Reshaping a minibinder against SleB

The target is SleB, a spore cortex-lytic enzyme from an uncultured Caudovirales phage; the sequence used here may be just one domain of the protein.

Target sequence: MITLAAATCLALNIYWEARDQDDDGQRMVADVTLERLLTPGYPDTICGVVYQHRAFSWTEDGKSDKPTDIEAYLRAEIIANETLLEGCSLCSGATHYATLDALPYWASDYDVIGMWGNHIFYTERQPLRHPPKRPENF

Starting binder, 78 residues: NSIILDVEITMEDGRIVRERKEVPDKILKELLKEIYKEAKKEYPDLSDEEIIDLFMKFFARVIKSKIEKQKKAKEESQ

Predicted starting complex, target first:
């Protein structure tokens, strides 16, 4: 079986960021990762985006990054492969998110797009560069 | 910039489904570079044409799986 680094890096990001979320919550994390790749100023590979300094804390927390829940990792891997080959699932345009209870002070400088799982999603871009896909549970 | 891929999928019932997918250049270039590297590592005798065929089969398998999930969900809602 051939293993792609882009797919592995994306699957790990979905796993560690959202393995406890529903399908849409996991797809939104995948979508944020893809949106950053496609946004000027971010690294130009999936692994570059995932391991970018201060992007996702699990990459820099000093703990093992090896998944311990194989079923959750396999679900993340399926979503990762779909995202890489078919593009975004929800296509919100979001590049940032925080948990519902975080209320980060920088959030007032960004546009809220919606909520999926236990996260609020934001974009650093101007609204209306093109209309975002309307979230189904918004 | 994006590249349009035409993918042919043979379904379990023998139907042939053709899908047209738009893939961003950055993703396609990254995936092709990785596929080439990994394919040559495990199968050093593969031609470039055979490596591209492996990539297209992987792509088709992902799309086929998604179509089958959608069909199964629709059947369960009836």
């Amino acid at each position: 079986m051939i293993t792609l680094a882009a797919a592995t890096c994306l699957a790990l990001n979905i796993y560690w960021e959202a393995r406890d979320q529903d399908d849409d919550g996991q797809r939104m994390v995948a979508d944020v990762t893809l949106e950053r790749l496609l946004t000027p100023g971010y690294p130009d590979t999936i692994c570059g985006v995932v391991y970018q300094h201060r992007a996702f804390s699990w990459t820099e927390d000093g703990k093992s990054d090896k998944p311990t829940d194989i079923e959750a990792y396999l679900r993340a891997e399926i979503i990762a492969n779909e995202t890489l080959l078919e593009g975004c699932s929800l296509c919100s345009g979001a590049t940032h998110y925080a948990t519902l209870d975080a209320l980060p002070y920088w959030a007032s400088d960004y546009d809220v797009i919606g909520m999926w799982g236990n996260h609020i999603f934001y974009t650093e871009r101007q609204p209306l560069r093109h209309p975002p896909k309307r979230p189904e549970n918004f | 910039n994006s590249i349009i891929l035409d993918v042919e999928i043979t379904m379990e019932d023998g139907r042939i489904v053709r899908e047209r997918k738009e893939v961003p250049d950055k993703i396609l270039k990254e995936l092709l570079k990785e596929i080439y590297k990994e394919a040559k590592k495990e199968y050093p005798d593969l031609s470039d044409e055979e490596i591209i065929d492996l990539f297209m089969k992987f792509f088709a398998r992902v799309i086929k799986s998604k179509i089958e999930k959608q069909k199964k969900a629709k059947e369960e809602s009836q």

The target's site combines a hydrophobic surface (Leu34, Leu37, Leu38, Leu84, Leu85), the start of the chain (Ile2 to Ala6), and polar residues including Asp44, Asn81, Glu82 and Glu86. The binder meets it with two helices and its second strand. All structures and binding outcomes here are computed predictions, and none has been confirmed by measurement. Every change is made to the binder, starting from the best design so far.

1. Problem: Were the binder to carry F58Y, how would it fare against the starting design? Solution: Likely on par. Phe58, in helix 2, rests against target Leu85. Tyrosine keeps that contact, reaches target Leu4 and hydrogen-bonds to Asn81, while binder Glu30 loses target Ala6. The cost of partly burying a hydroxyl may offset the new bond. The starting design stays.

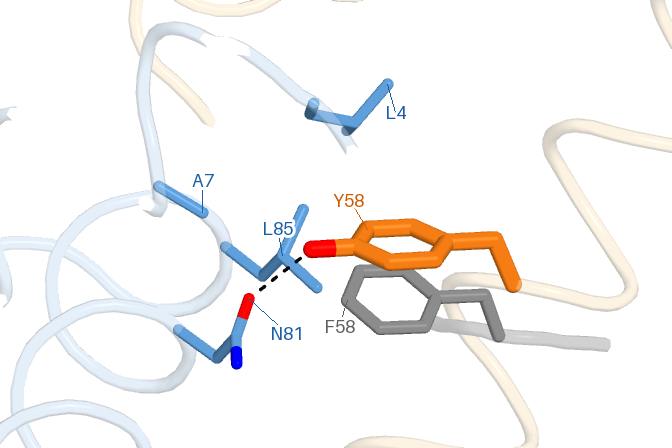
F58Y beside target Leu4, Asn81 and Leu85, with the old side chain gray, the new one orange and target residues blue. These views use one predicted model apiece and draw its polar contacts as dashes; only those that persist from model to model count as bonds in the text.

2. Problem: Is K69R a gain-of-affinity substitution? Solution: Yes, predicted affinity improves. Both lysine and arginine at this helix 2 position form a salt bridge with target Glu82. The partner is unchanged, but arginine's flat guanidinium group may pair better with the carboxylate. K69R is carried forward.

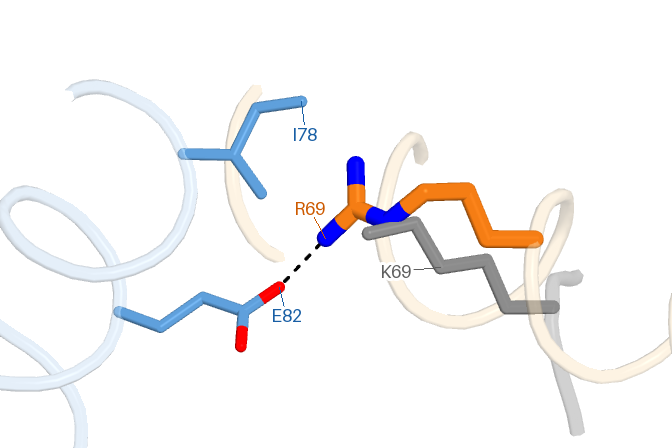
K69R with target Ile78 and Glu82.

3. Problem: What does K26Y do to complex formation? Solution: Complex formation is predicted to be strongly disfavoured. Lys26, in helix 1, hydrogen-bonds to the backbone of target Leu37 and lies against Leu37 and Asp44. The tyrosine variant cannot be placed reliably on the target. A slender, positive side chain probably suits this spot beside an acid better than a neutral ring. Lys26 stays.

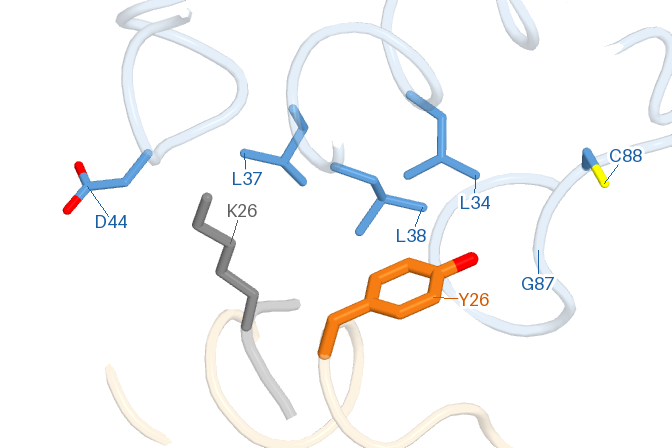
K26Y with target Leu37, Leu38 and Asp44.

4. Problem: Is the P24N variant a gain, a loss or neutral for binding? Solution: A large predicted gain. Pro24, at the end of strand 2, sits against target Leu38, which asparagine only grazes. The contacts do not explain the gain; asparagine may favor the turn into helix 1. P24N is kept.

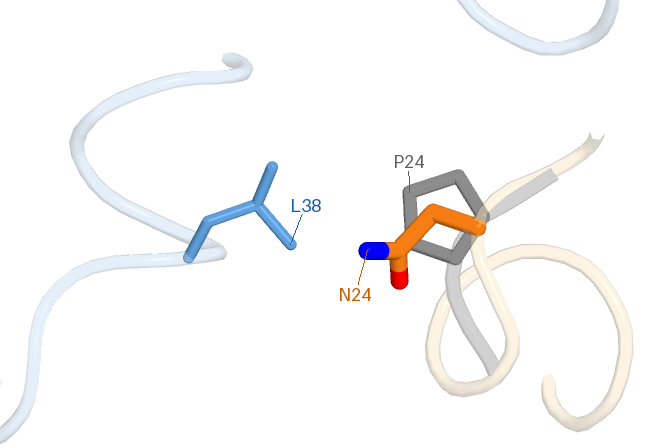
P24N with target Leu38.

5. Problem: Does V62A give a stronger binder, a weaker binder or no change? Solution: A much weaker binder is predicted. Val62, in helix 2, nestles against target Asn81, Glu82 and Leu85. Alanine reaches only Leu85, and binder Phe55 loses its contact with that leucine. Removing valine's branches probably leaves a gap. Val62 stays.

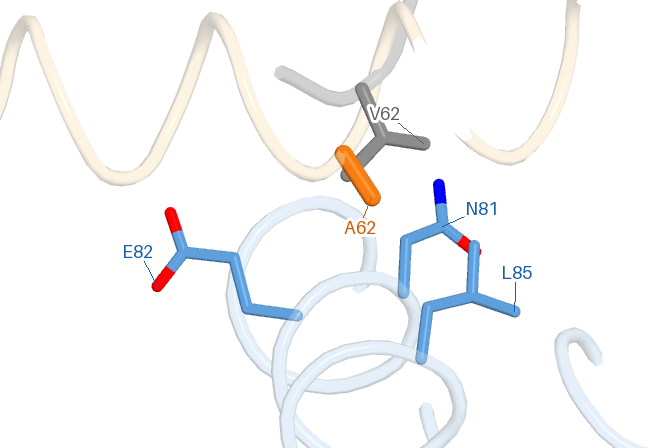
V62A with target Asn81, Glu82 and Leu85.

6. Problem: Relative to the best design so far, would F58Y be expected to raise or lower binding? Solution: Lower it, most likely. In this design Phe58 already touches target Leu4, Asn81 and Leu85. Tyrosine adds the hydrogen bond to Asn81 but reaches nothing new, and binder Phe55 loses Leu85. With less to gain than in round 1, the hydroxyl may not repay its burial. The change is dropped.

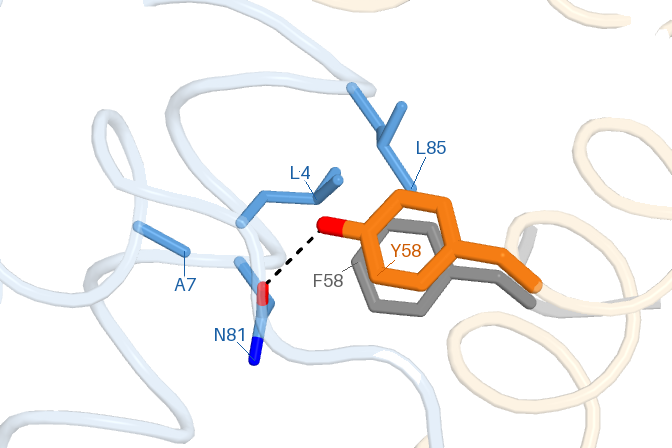
F58Y with target Leu4, Ala7, Asn81 and Leu85.

7. Problem: How would a binder carrying E34D, F58Y and I63F compare with the best design so far? Solution: Likely worse. In helix 1, Asp34 keeps glutamate's hydrogen bonds to the backbone of target Ala5 and Ala6, though it no longer presses against Ala6. Tyr58 again bonds to target Asn81, and Phe63 reaches Leu85 and Glu86 where Ile63 has no stable contact. Meanwhile binder Phe55 loses target Leu85 and binder Val62 loses Glu82. F58Y alone is already unfavorable in this design, so the other changes cannot be judged. None is kept.

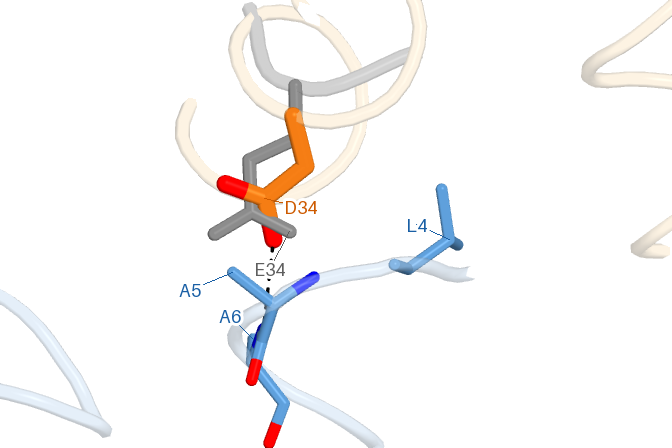
E34D with target Leu4, Ala5 and Ala6.

8. Problem: Do E12D, A39S and F58Y together increase affinity? Solution: No, predicted affinity is about unchanged. Loop position 12 has no lasting contact with the target as either acid, and position 39 in helix 1 only brushes target Ile2 either way. Tyr58 adds its bond to target Asn81, this time with no contacts lost elsewhere. That might account for the difference from round 6, though the accompanying changes blur the comparison. The best design so far stands.

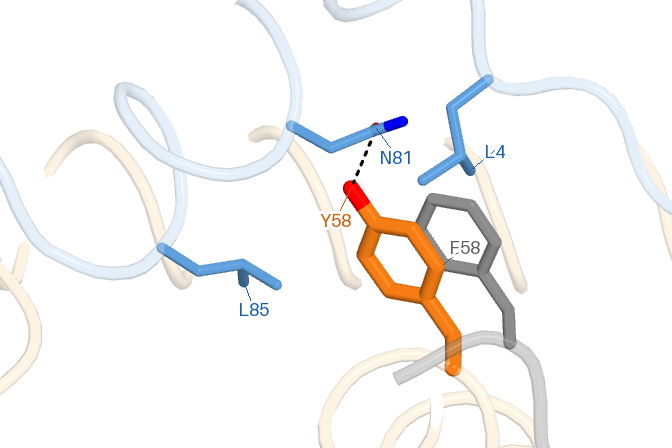
F58Y with target Leu4, Asn81 and Leu85.

9. Problem: Predict the outcome of K26M, F55L and F59Y on complex formation. Solution: It is predicted to be heavily disfavoured. By now Lys26 forms a salt bridge with target Asp44 as well as its bond to the Leu37 backbone, and helix 2 residues Phe55 and Phe59 both touch target Leu85. The variant has no dependable binding arrangement. Methionine can make neither polar link, which echoes round 3, but the other changes may contribute. All are dropped.

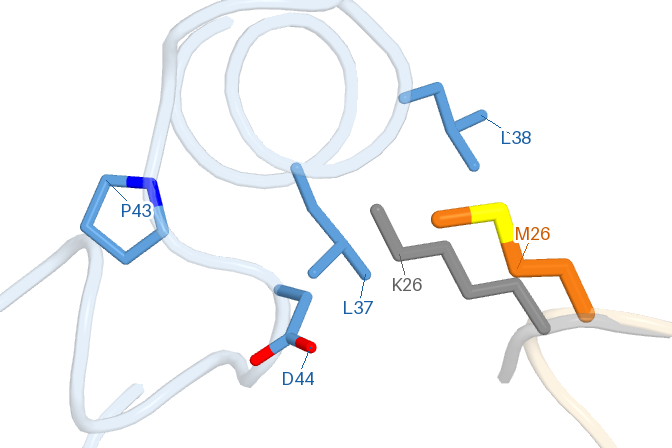
K26M with target Leu37, Leu38 and Asp44.

10. Problem: Label the variant with K21R, E34D and F59A as gain, loss or neutral. Solution: A predicted gain. Arg21, in strand 2, keeps the salt bridge with target Glu86 and also lies against it. Asp34 holds the backbone bonds to target Ala5 and Ala6, while binder Glu30 takes over the close contact with Ala6. Ala59 still touches target Leu85, which binder Ile63 gains and Phe58 loses. Smaller side chains may let the helices settle better, but no change can be credited alone. All three are carried forward.

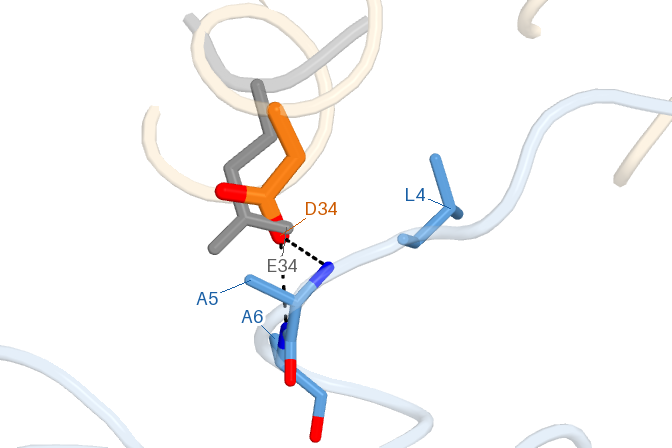
E34D with target Leu4, Ala5 and Ala6.

11. Problem: Where does V62M belong: stronger binder, weaker binder or no change? Solution: A far weaker binder, by prediction. Methionine keeps valine's contacts with target Asn81 and Leu85 but loses Glu82. Binder Phe58 also loses Asn81 and binder Ile63 loses Leu85, despite some new contacts elsewhere. Since both smaller and longer residues fare badly, the space seems fitted to valine, which stays.

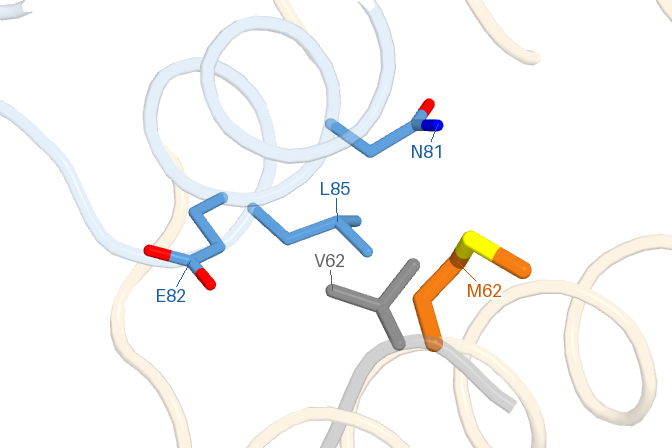
V62M with target Asn81, Glu82 and Leu85.

12. Problem: Would F58V be expected to raise or lower binding? Solution: Most likely lower it sharply. Phe58 spans target Leu4 and Asn81, and with valine the binder finds no convincing position on the target. A short side chain probably cannot bridge these two parts of the site. Phe58 stays.

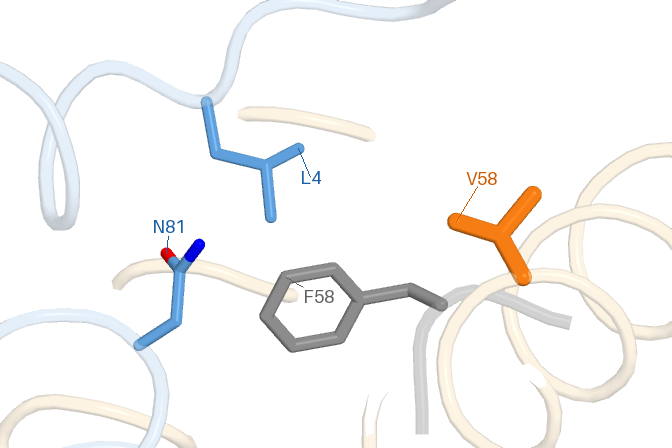
F58V in an overlay of the two designs, with target Leu4 and Asn81.

13. Problem: With V23I, how would the binder fare against the best design so far? Solution: Likely about level. Val23, in strand 2, only skims target Leu84 and Leu85, whereas isoleucine makes firm contact with Leu85. One added methylene at the edge of the hydrophobic patch apparently matters little. The change is not kept.

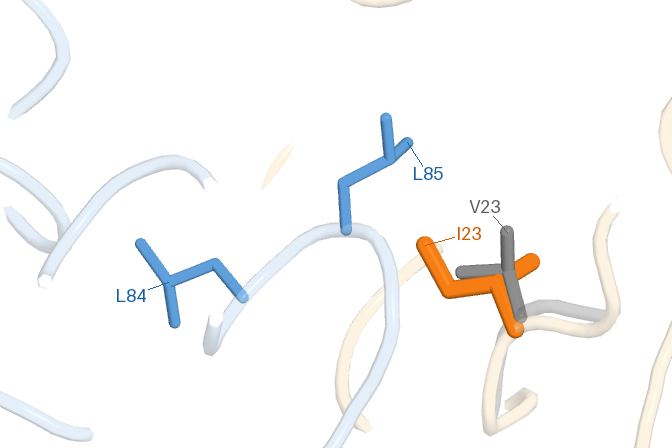
V23I with target Leu84 and Leu85.

14. Problem: Are D34L, I35L and F58N a gain-of-affinity combination? Solution: No, predicted affinity falls steeply. The binder adopts a different pose. Position 34 trades target Leu4, Ala5 and Ala6 for Leu37, position 35 moves from Leu4 to Leu84, and Asn58 hardly reaches Asn81. Leucine cannot make aspartate's hydrogen bonds and asparagine lacks the ring, so either could release the start of the target chain. All are dropped.

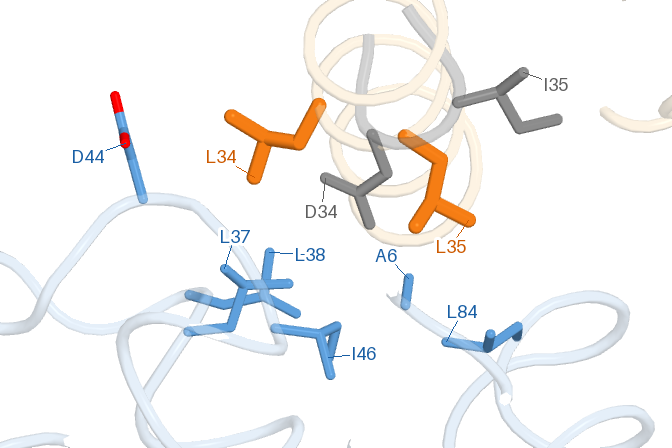
D34L and I35L in an overlay of the two designs, with target Ala6, Leu37 and Leu84.

15. Problem: How do R21K, I35V and A59H affect complex formation? Solution: It is predicted to be strongly disfavoured. Each position keeps its target partner: Glu86 for Lys21, Leu4 for Val35 and Leu85 for His59. Elsewhere, binder Lys26 loses its salt bridge to target Asp44 and binder Ile63 loses Leu85, though binder Ile27 and Phe58 gain contacts. A polar ring against leucine may be unwelcome, but the contacts do not clearly explain so large a drop. None is kept.

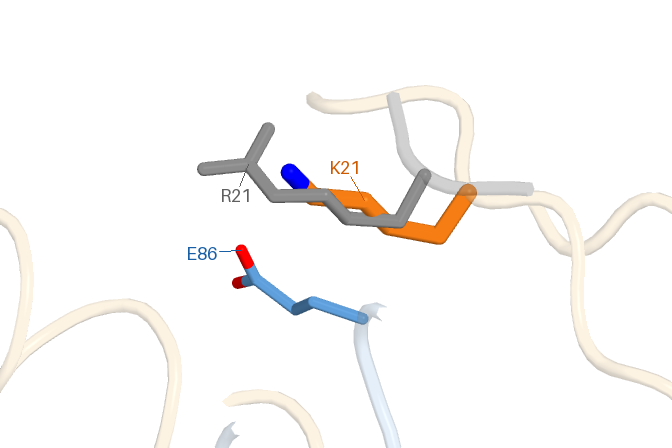
R21K with target Glu86.

16. Problem: Do L5Y, R21Y and F58W amount to a gain, a loss or neither? Solution: A predicted loss. In strand 1, Tyr5 turns leucine's faint contact with target Leu85 into a close one, with a hydrogen bond to its backbone. Trp58 adds target Leu84, Leu85 and a bond to Asn81. Tyr21 lies against target Leu85 and Glu86 but gives up the salt bridge. The lost charge pair or crowding by larger rings may outweigh the added contacts. All are dropped.

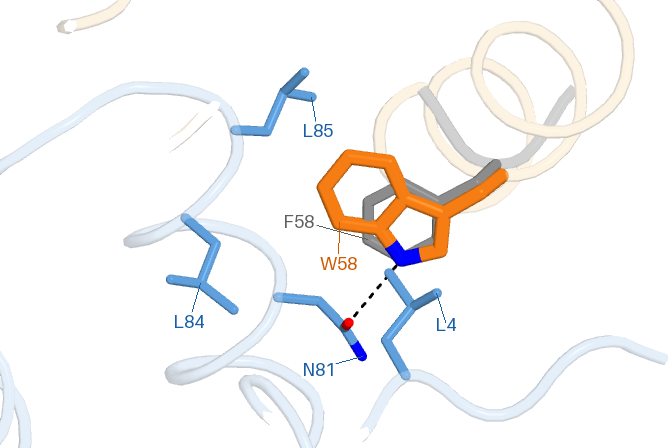
F58W with target Leu4, Asn81, Leu84 and Leu85.

17. Problem: Sort the variant with K26H, E38L and K66L as stronger, weaker or unchanged. Solution: Much weaker, as modelled. The pose shifts, and His26 retains none of lysine's contacts. Position 38, in helix 1, leaves target Ile2 for Ile70 and Tyr73. Leu66, in helix 2, loses lysine's contact with target Glu82 and its salt bridge to Glu86. Removing positive charges beside the target's acids is a plausible cause, though the changes are not separated. None is kept.

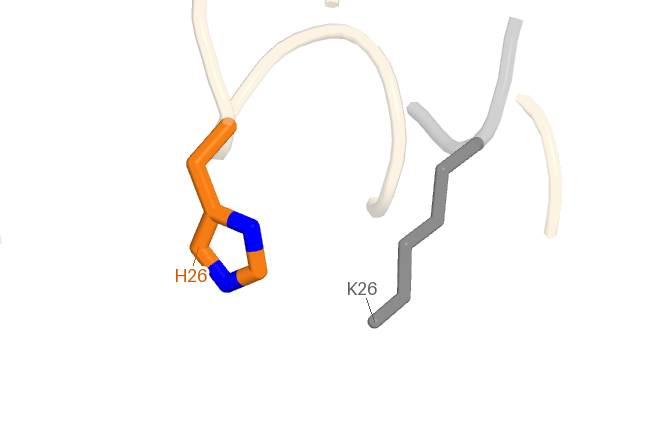
K26H in an overlay of the two designs, with no target residue near enough to draw.

18. Problem: Relative to the best design so far, should I27L, D34V and F58H raise or lower binding? Solution: Lower it greatly, most likely. The binder slides on the target. Position 27, in helix 1, leaves target Leu34 and Leu84 and scarcely meets Leu38. Val34 abandons the Ala5 and Ala6 backbone for target Leu37, while His58 bonds to the Asn81 backbone but loses Leu4. As in round 14, replacing Asp34 and Phe58 together accompanies a displaced binder, so their separate roles remain uncertain. All are dropped.

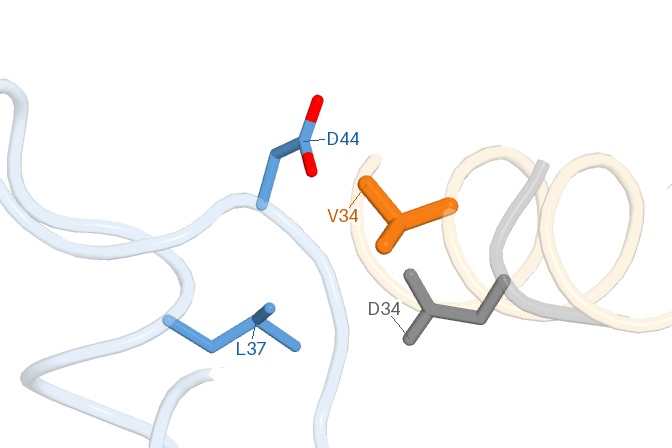
D34V in an overlay of the two designs, with target Leu37 and Asp44.

The best design overall comes from round 10 and carries K21R, P24N, E34D, F59A and K69R. It is predicted to bind far better than the starting design, with a confidently modelled interface.

Final sequence: NSIILDVEITMEDGRIVRERREVNDKILKELLKDIYKEAKKEYPDLSDEEIIDLFMKFAARVIKSKIERQKKAKEESQ

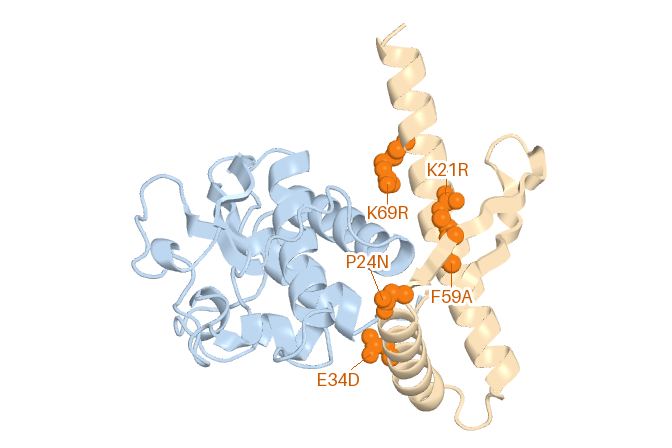
The final complex, with the target pale blue, the binder pale orange and side chains that differ from the start as orange spheres.

The predictions favor a fitted hydrophobic center. Binder Phe58 spans target Leu4 and Asn81, and Val62 fits against Asn81, Glu82 and Leu85. Binder Ile27, Leu31, Ile35 and Ile63 cover target leucines, and alanine is enough at position 59. Asparagine is favored over proline at binder position 24, for reasons the contacts leave open.

Around that center, the predictions favor positive side chains facing the target's acids: Lys26 at Asp44 and the Leu37 backbone, Arg69 at Glu82, and Arg21 and Lys66 at Glu86. They also favor hydrogen-bonding side chains against exposed target backbone, with an acid at binder position 34 for Ala5 and Ala6, and Glu30 for Ile46.

The clearest things to avoid are resizing Val62, removing the ring at position 58 and replacing Lys26. Hydrophobic residues at position 34 also look unfavorable, though they appear only alongside other changes. Extra contacts alone are a poor guide, since tyrosine at position 58 adds a hydrogen bond yet never improves predicted binding.